Engineering a nanobody against a putative Erwinia T6SS immunity lipoprotein

The starting design was a 119-residue nanobody whose CDR loops lay across the strands of its target, a putative T6SS immunity periplasmic lipoprotein from Erwinia. All structures and binding outcomes described here were computed rather than measured.

Target sequence: MKRVIIIAAAVSVLTGCQLEEPPFEVMQVNSFNNQPCFIIPEDVANKKDKLTSNGVMVSWLDQKQWKVISPPGDSLPERTVSAGECTIWGNISWNPGEYSVLMRLNNASENDSLRLRSDFFIMKDNSGRITVINKN

Starting nanobody: EVQLVESGGGVVQPGGSLRLSCAASGFPLWLFRMYWYRQAAGIERELIASIKSDGSTKYVDSVKGRFTISRDNSENTMYLQMNSLRAEDTGLYYCATVYSIGSSRSYVWGQGTLVTVSS

In silico complex, binder last:
């Protein structure tokens, strides 16, 4: 017992990196056609390159634990996106609650510096109309 | 239910090669910085390589030029190609990431795959 605990503790104390995951850039969220839509800031997107994305990873806060409810997991086709436009990502069931949405923009050949996130709440009234509230 | 699973470990002679795999489930690995660590008996885990979301890589000096990290996004799998293996490379190899969603931050580790370099 004690030896197993000590080994497990030593493994879990990994000071390996003390690395913070680099922060994601923030994208705004609005409501359009009764769904969240996401706006890539123009100042982050850089001028001229064609922007594409494989989709969004949607996480929903369920009982104090974040659950992924919509992959991109193995996102298939890239979709052209425009900075400044409010983009809807389909096939997502938006219920009331707290969300964190992540996206990677592909730019020319390497756009990992363009990782974006939006943290927000969805509220829904009795008529089914949603309100999207940015946390930032 | 995010998970990492390593595979590909085994016994190999000095000078030999092995390719390790790290399969991710429950999240897209290409959206996060991914790491390879190793642990020899009696030593703390050490970082040996990392790959950022943009595809750029970093290696510690002891493996630079011998090990190559790569990934296949369509298979949601990261790889470690190990060439010119030495006895000192013997150890348990782990993949890991920092999984940061909303206000939550946690480590995700695989169970490890054993590499033994012996003559």
């Amino acid at each position: 017992m004690k030896r197993v605990i000590i080994i497990a503790a030593a493994v879990s104390v990994l000071t390996g990196c003390q690395l913070e995951e680099p922060p994601f850039e923030v994208m705004q969220v609005n409501s359009f056609n009764n769904q969240p839509c996401f706006i890539i800031p123009e100042d982050v997107a850089n001028k001229k390159d064609k922007l594409t994305s494989n989709g969004v990873m949607v996480s929903w806060l369920d009982q104090k634990q974040w659950k992924v409810i919509s992959p991109p997991g193995d996102s298939l086709p890239e979709r052209t996106v425009s900075a400044g436009e409010c983009t809807i990502w389909g096939n997502i069931s938006w219920n009331p609650g707290e969300y964190s949405v992540l996206m990677r923009l592909n730019n020319a050949s390497e756009n990992d510096s363009l990782r974006l996130r939006s943290d927000f709440f969805i509220m829904k009234d009795n008529s089914g109309r949603i309100t999207v509230i940015n946390k930032n | 239910e995010v998970q990492l699973v390593e595979s590909g470990g085994g016994v190999v002679q000095p000078g030999g090669s092995l390719r390790l795999s790290c399969a991710a489930s429950g999240f897209p690995l290409w959206l996060f910085r991914m790491y390879w660590y190793r642990q020899a008996a009696g030593i703390e885990r050490e970082l040996i390589a990392s790959i950022k979301s943009d595809g750029s890589t970093k290696y510690v000096d002891s493996v630079k030029g011998r090990f190559t990290i790569s990934r296949d996004n369509s298979e949601n799998t990261m790889y470690l190609q190990m060439n010119s293996l030495r006895a000192e490379d013997t150890g348990l190899y782990y993949c890991a990431t920092v999984y940061s969603i909303g206000s939550s931050r946690s480590y995700v580790w695989g169970q490890g795959t054993l590499v033994t370099v012996s003559s």

Numbering is sequential along each chain, and residues are the nanobody's unless assigned to the target. In CDR1, Pro28, Trp30, Leu31 and Phe32 covered a patch formed by target Met57, Pro72, Leu102 and Arg104, while Tyr35 met target Leu19 in a loop. In CDR2, Ser53 lay against target Arg115, and Asp54 sat near the like charge of target Asp112. In CDR3, Ile101 rested on target Met57, Trp66 and Leu102. Each round modified the best design so far, called the reference.

Round 1. Tyrosine in place of Phe27, phenylalanine in place of Tyr35 and glycine in place of Ser53 were predicted to weaken binding greatly. Tyr35 had touched target Leu19, and Ser53 target Arg115. Trimming these side chains may have loosened the fit, but the variant could not be placed reliably, leaving the cause uncertain.

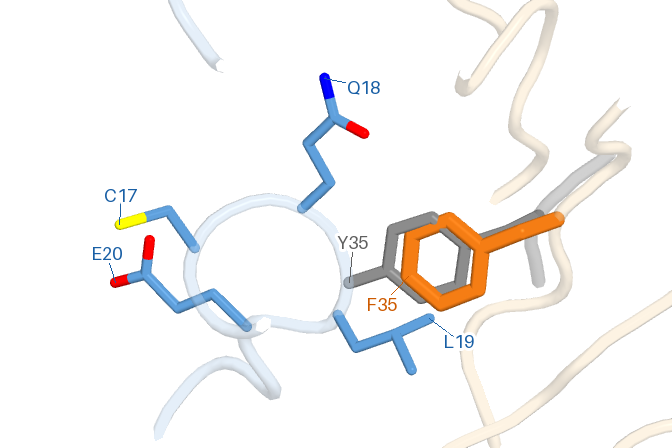
Phenylalanine in place of Tyr35 near target Leu19 and Glu20, with the old side chain gray, the new one orange and target residues blue. The close-ups each come from a single predicted structure, whose polar contacts are dashed; the discussion ignores those that don't recur across predictions.

Round 2. With aspartate in place of Pro28, leucine in place of Tyr35 and arginine in place of Ser53, the nanobody was predicted to bind much more weakly. No dependable binding geometry emerged. Aspartate plausibly suited the nonpolar target Met57 and Pro72 less well than proline had, and target Arg104 and Arg115 may have repelled Arg53.

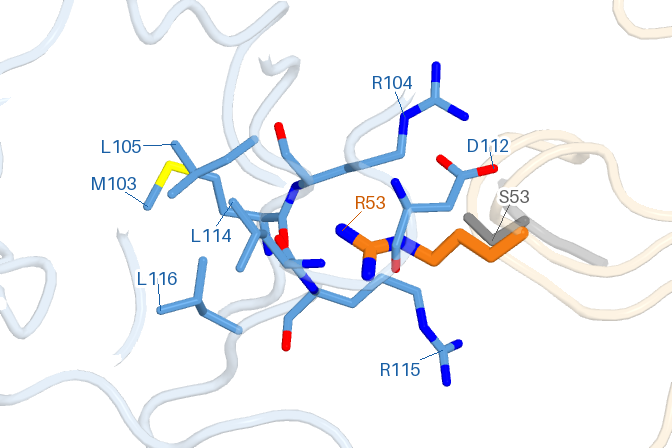
Arginine in place of Ser53, overlaid on the reference pose near target Arg104 and Arg115.

Round 3. Serine in place of Ile101 and isoleucine in place of Arg105 were predicted to weaken binding. Arg105 had only grazed target Leu19, whereas Ile101 had covered a hydrophobic patch. Losing that cover was a possible cause, although the new contacts could not be established.

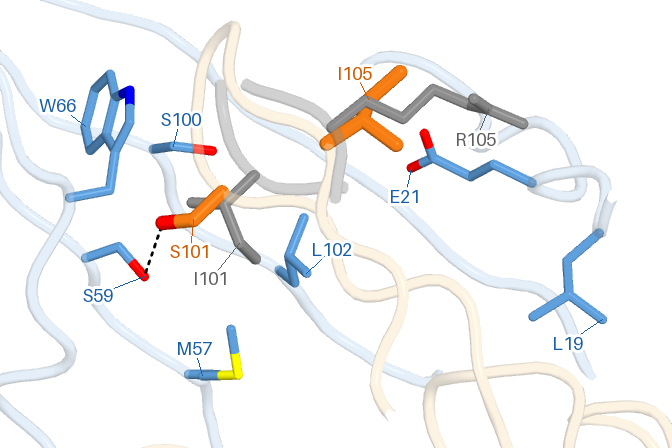
Serine in place of Ile101 and isoleucine in place of Arg105, with target Leu19, Met57, Trp66 and Leu102.

Round 4. A variant with tyrosine in place of Phe32, tryptophan in place of Ser53 and aspartate in place of Tyr107 was predicted to bind more tightly, and became the reference. Trp53 kept serine's contacts, spread onto target Pro22, Ser113 and Leu114, and hydrogen-bonded to the backbone of target Ser113. Asp107 met target Leu19, where tyrosine had made no steady contact. Tyr32 only brushed the target, however, and Tyr99 and Ile101 left target Met57. The broad indole ring offered a plausible explanation, but its effect was not isolated.

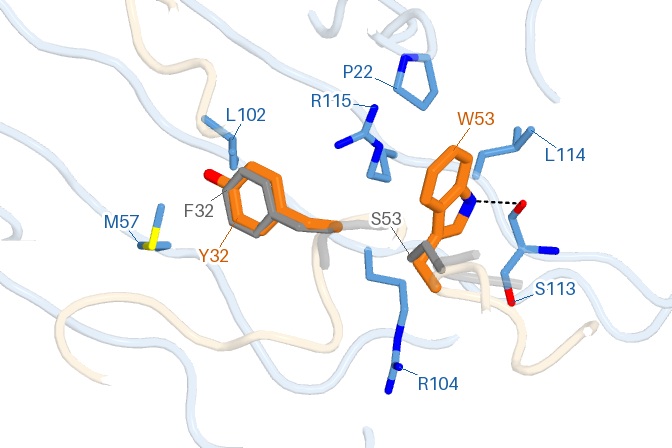
Tryptophan in place of Ser53 and tyrosine in place of Phe32, with target Pro22, Leu102, Ser113 and Arg115.

Round 5. Asparagine in place of Asp54 and threonine in place of Ile101 were predicted to strengthen binding, and both were carried forward. Asn54 hydrogen-bonded to target Asp112, a neutral amide presumably suiting that acid better than another carboxylate. Thr101 gave up packing against target Trp66, Ser100 and Leu102 but hydrogen-bonded to target Ser59. Nearby, hydrogen bonds formed from Ser103 to target Trp66 and from the Gly102 backbone to target Arg117. Either substitution, or both, could have produced the gain.

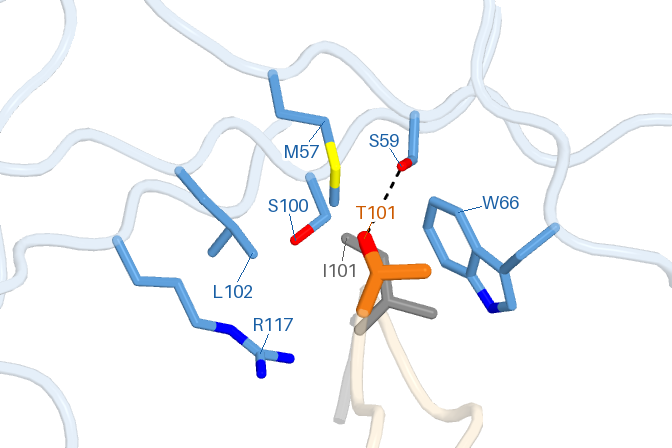
Threonine in place of Ile101, with target Ser59, Trp66 and Arg117.

Round 6. Much weaker binding was predicted for asparagine in place of Gly26 with arginine in place of Asp107. Gly26 had scarcely reached target Val68, while Asp107 had rested on target Leu19. The variant had no trustworthy placement, and those earlier contacts did not explain so large a loss.

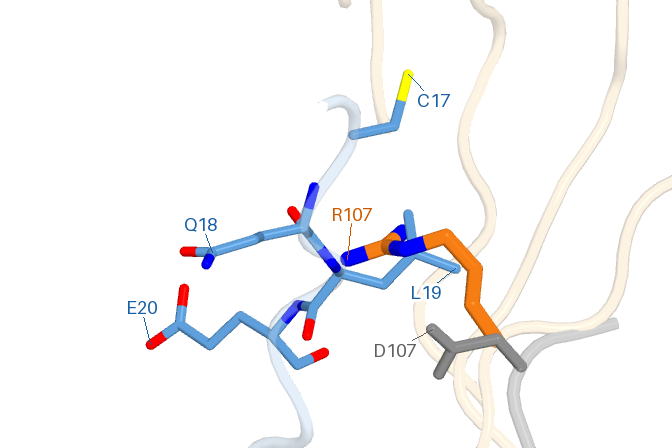
Arginine in place of Asp107, overlaid on the reference pose near target Leu19 and Glu20.

Round 7. Serine in place of Tyr35, alanine in place of Thr97 and glutamine in place of Thr101 were predicted to weaken binding sharply. In the reference, Tyr35 both touched target Leu19 and hydrogen-bonded to the backbone of target Glu20, while Thr97 made little contact. The new arrangement was uncertain, but serine was probably too short to do tyrosine's work, and glutamine perhaps too long beside target Ser59.

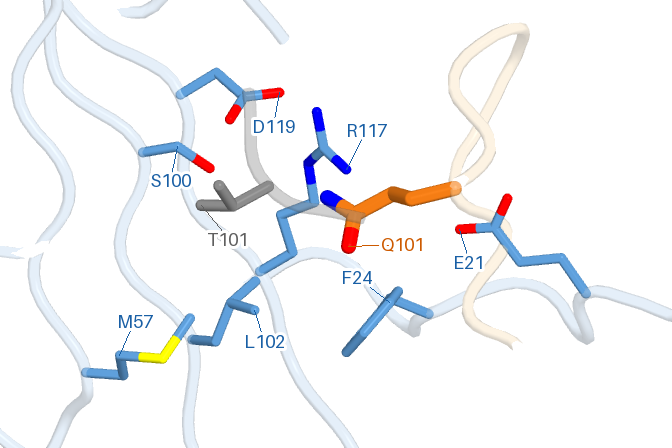
Glutamine in place of Thr101, overlaid on the reference pose near target Ser100, Leu102 and Arg117.

Round 8. With tryptophan in place of Gly26, serine in place of Ala96 and methionine in place of Ser104, the nanobody was predicted to bind more weakly. The bulky additions found no new partners: Trp26 still only skimmed target Val68, and Met104 stayed on target Trp66. Position 96 and Tyr37 lost target Leu19, and the nanobody's Val98 and Ser100 lost target Glu21, suggesting a looser hold on that loop.

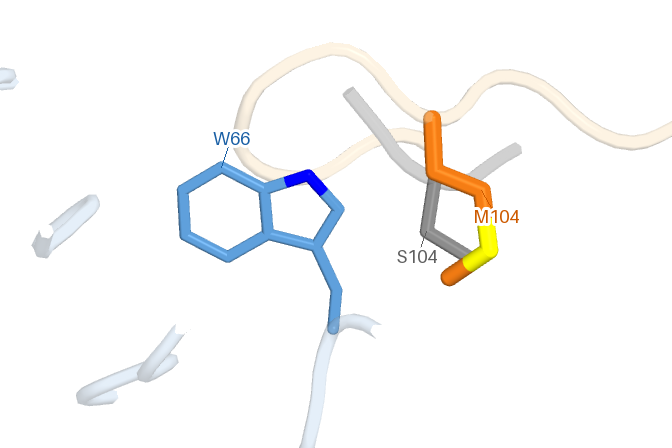
Methionine in place of Ser104, beside target Trp66.

Round 9. Valine in place of Arg33, serine in place of Thr101 and methionine in place of Asp107 were predicted to weaken binding greatly. Locally little seemed amiss, as Val33 met target Pro22, Ser101 kept the hydrogen bond to target Ser59, and Met107 touched target Leu19. The cost may have been indirect, since Tyr37 and Ala96 parted from target Leu19, and Ser104 from target Trp66.

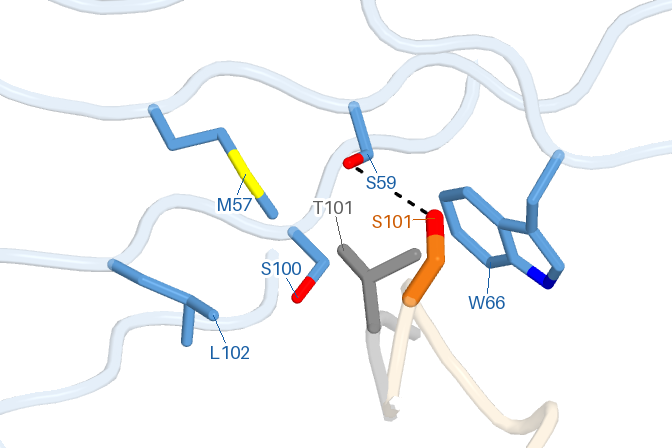
Serine in place of Thr101, with target Ser59 and Trp66.

Round 10. A variant carrying lysine in place of Leu31 and histidine in place of Ser103 was predicted to bind far more weakly. Leu31 had nestled among target Met57, Leu102, Met103 and Arg104, and Ser103 had hydrogen-bonded to target Trp66. No reliable complex was obtained, but a positive charge probably fitted poorly among nonpolar side chains and an arginine.

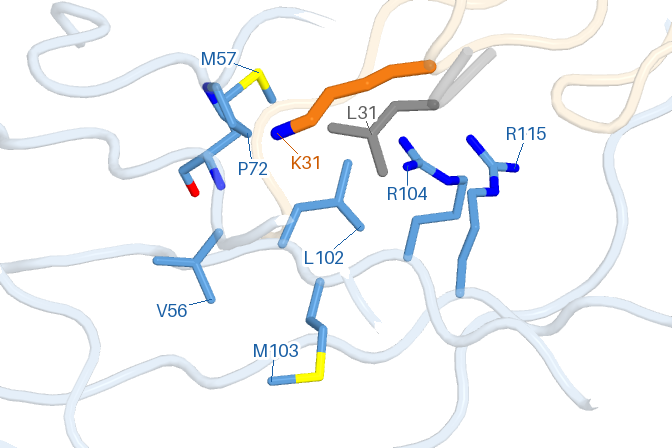
Lysine in place of Leu31, with target Met57, Leu102, Met103 and Arg104.

Round 11. Phenylalanine in place of Tyr32, leucine in place of Met34 and tyrosine in place of Trp53 were predicted to weaken binding. Phe32 regained target Leu102, and position 34 remained without a steady partner. Tyr53 preserved much of tryptophan's packing but lost target Leu114 and the hydrogen bond to target Ser113, suggesting that the indole's reach and NH group mattered.

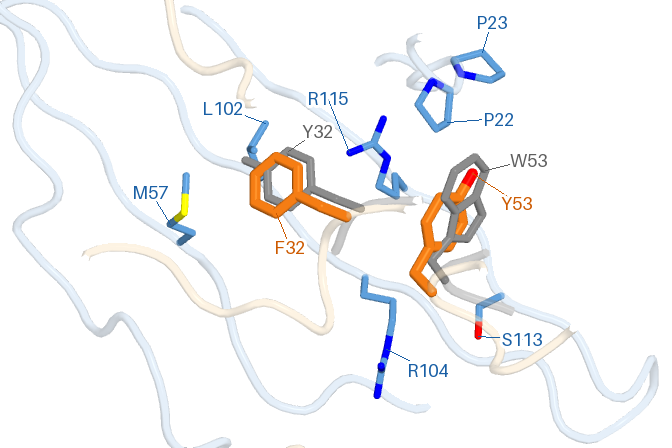
Tyrosine in place of Trp53 and phenylalanine in place of Tyr32, with target Pro22, Leu102 and Ser113.

Round 12. Weaker binding was predicted with methionine in place of Pro28, tyrosine in place of Leu31 and histidine in place of Tyr35. Met28 and Tyr31 kept their predecessors' contacts, and Tyr31 added a hydrogen bond to the backbone of target Met57. His35, however, hardly reached target Leu19 and Glu20, and Thr101 and Ser103 lost their hydrogen bonds. These losses apparently outweighed the addition.

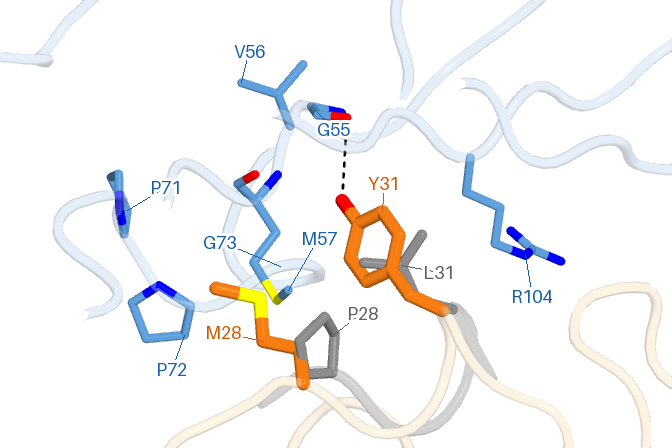
Tyrosine in place of Leu31 and methionine in place of Pro28, with target Met57, Pro72 and Arg104.

Round 13. Tryptophan in place of both Tyr35 and Thr101 was predicted to weaken binding severely. The replaced residues had hydrogen-bonded to target Glu20 and Ser59, respectively. Large rings may have broken those bonds and crowded both sites, though the modelled complex was too uncertain to show this.

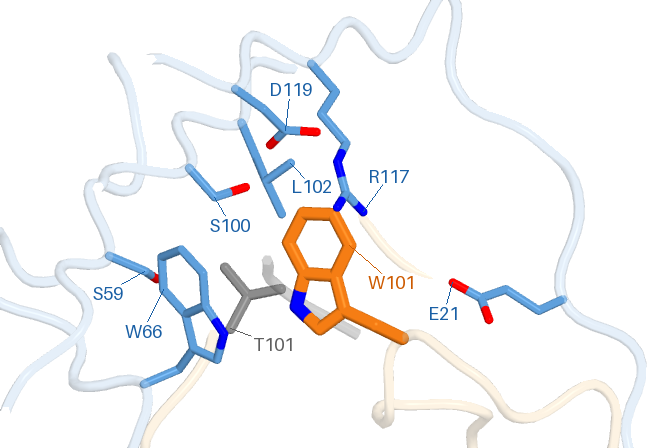
Tryptophan in place of Thr101, overlaid on the reference pose near target Ser59, Trp66 and Arg117.

Round 14. With valine in place of Tyr35 and isoleucine in place of Asp107, the nanobody was predicted to bind much more weakly. Both positions had bordered target Leu19, yet these hydrophobic replacements yielded no convincing placement. Valine lacks tyrosine's length and hydroxyl, so loss of the bond to target Glu20 may have contributed.

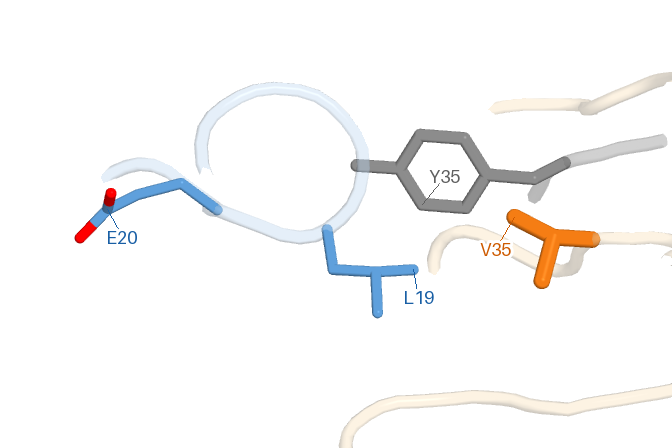
Valine in place of Tyr35, with target Leu19 and Glu20.

Round 15. Arginine in place of both Phe27 and Tyr35, with proline in place of Trp53, was predicted to weaken binding greatly. Phe27 had been peripheral, but Tyr35 and Trp53 had each supplied packing and hydrogen bonding. The new contacts were unresolved. Proline, small and lacking a backbone NH, probably could not reproduce tryptophan's interactions with target Arg104 and Ser113.

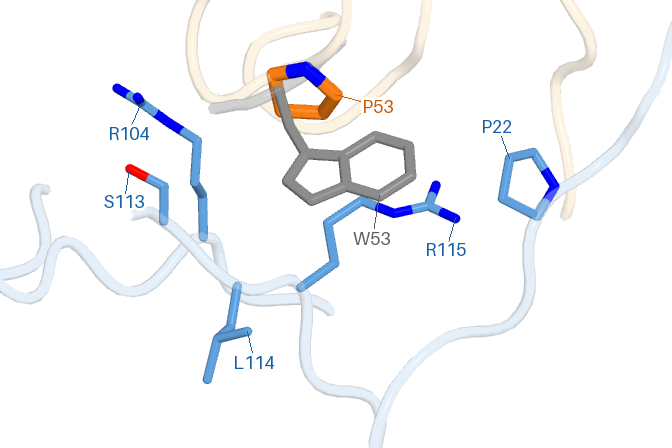
Proline in place of Trp53, overlaid on the reference pose near target Arg104, Ser113 and Arg115.

Round 16. Threonine in place of Trp30, histidine in place of Asn54 and valine in place of Asp107 gave a variant predicted to bind far more weakly. Thr30 added a hydrogen bond to target Asp74, and Val107 stayed on target Leu19. His54, however, lacked the bond to target Asp112, while Trp53 lost target Leu114 and its backbone hydrogen bond to target Arg104. A disturbed CDR2 was thus a plausible cause.

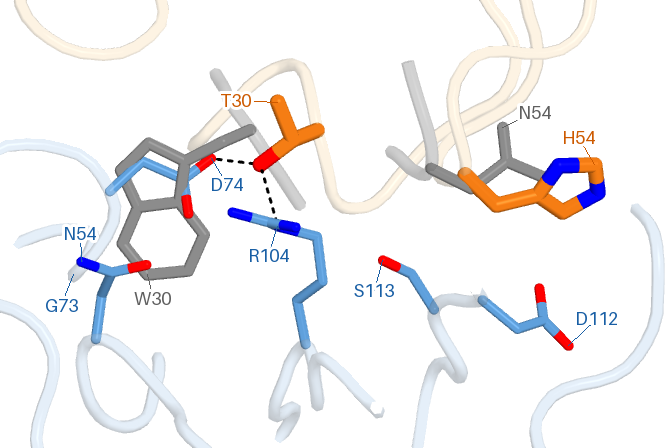
Threonine in place of Trp30 and histidine in place of Asn54, with target Asp74, Arg104 and Asp112.

The best design overall came from round 5 and differed from the start by Tyr32, Trp53, Asn54, Thr101 and Asp107. It was predicted to bind much more tightly than the starting nanobody, and its interface was modelled with moderate confidence.

Final nanobody: EVQLVESGGGVVQPGGSLRLSCAASGFPLWLYRMYWYRQAAGIERELIASIKWNGSTKYVDSVKGRFTISRDNSENTMYLQMNSLRAEDTGLYYCATVYSTGSSRSDVWGQGTLVTVSS

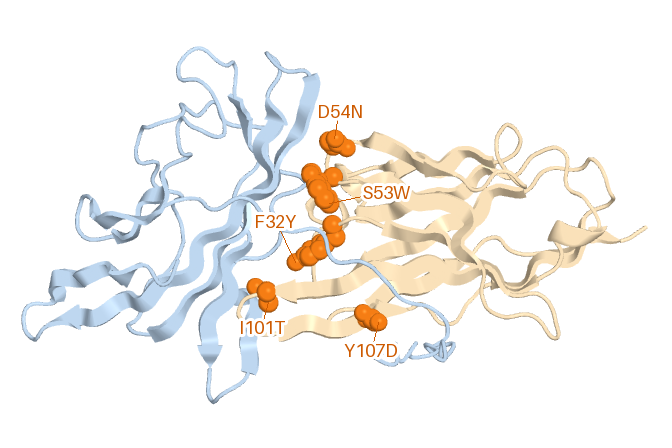
The final complex, with the target pale blue, the nanobody pale orange and side chains that differ from the start as orange spheres.

Because substitutions always came in groups, preferences at single positions remained inferences. On the target's strands, the predictions favored nonpolar Leu31 against target Met57 and Leu102, flanked by Pro28 and Trp30. They favored tryptophan at 53, spanning target Ser113 to Arg115, a neutral amide at 54 facing target Asp112, and threonine at 101 bonding to target Ser59, with small residues following it near target Trp66. Along the target loop from Cys17 to Glu21, they favored tyrosine at 35, for its ring and hydroxyl, and aspartate at 107. Tyr37, Ala96, Val98 and Trp109 completed the packing around target Leu19, and Arg105 formed a salt bridge with target Glu21.

The predictions argued against positive charge at 31, 53 or 107, long or bulky side chains at 101, hydrophobic replacements for Asp107, and every tested replacement of Tyr35 or Trp53. Overall, they favored side chains that combined close packing with a well-placed hydrogen bond and left neighboring contacts intact.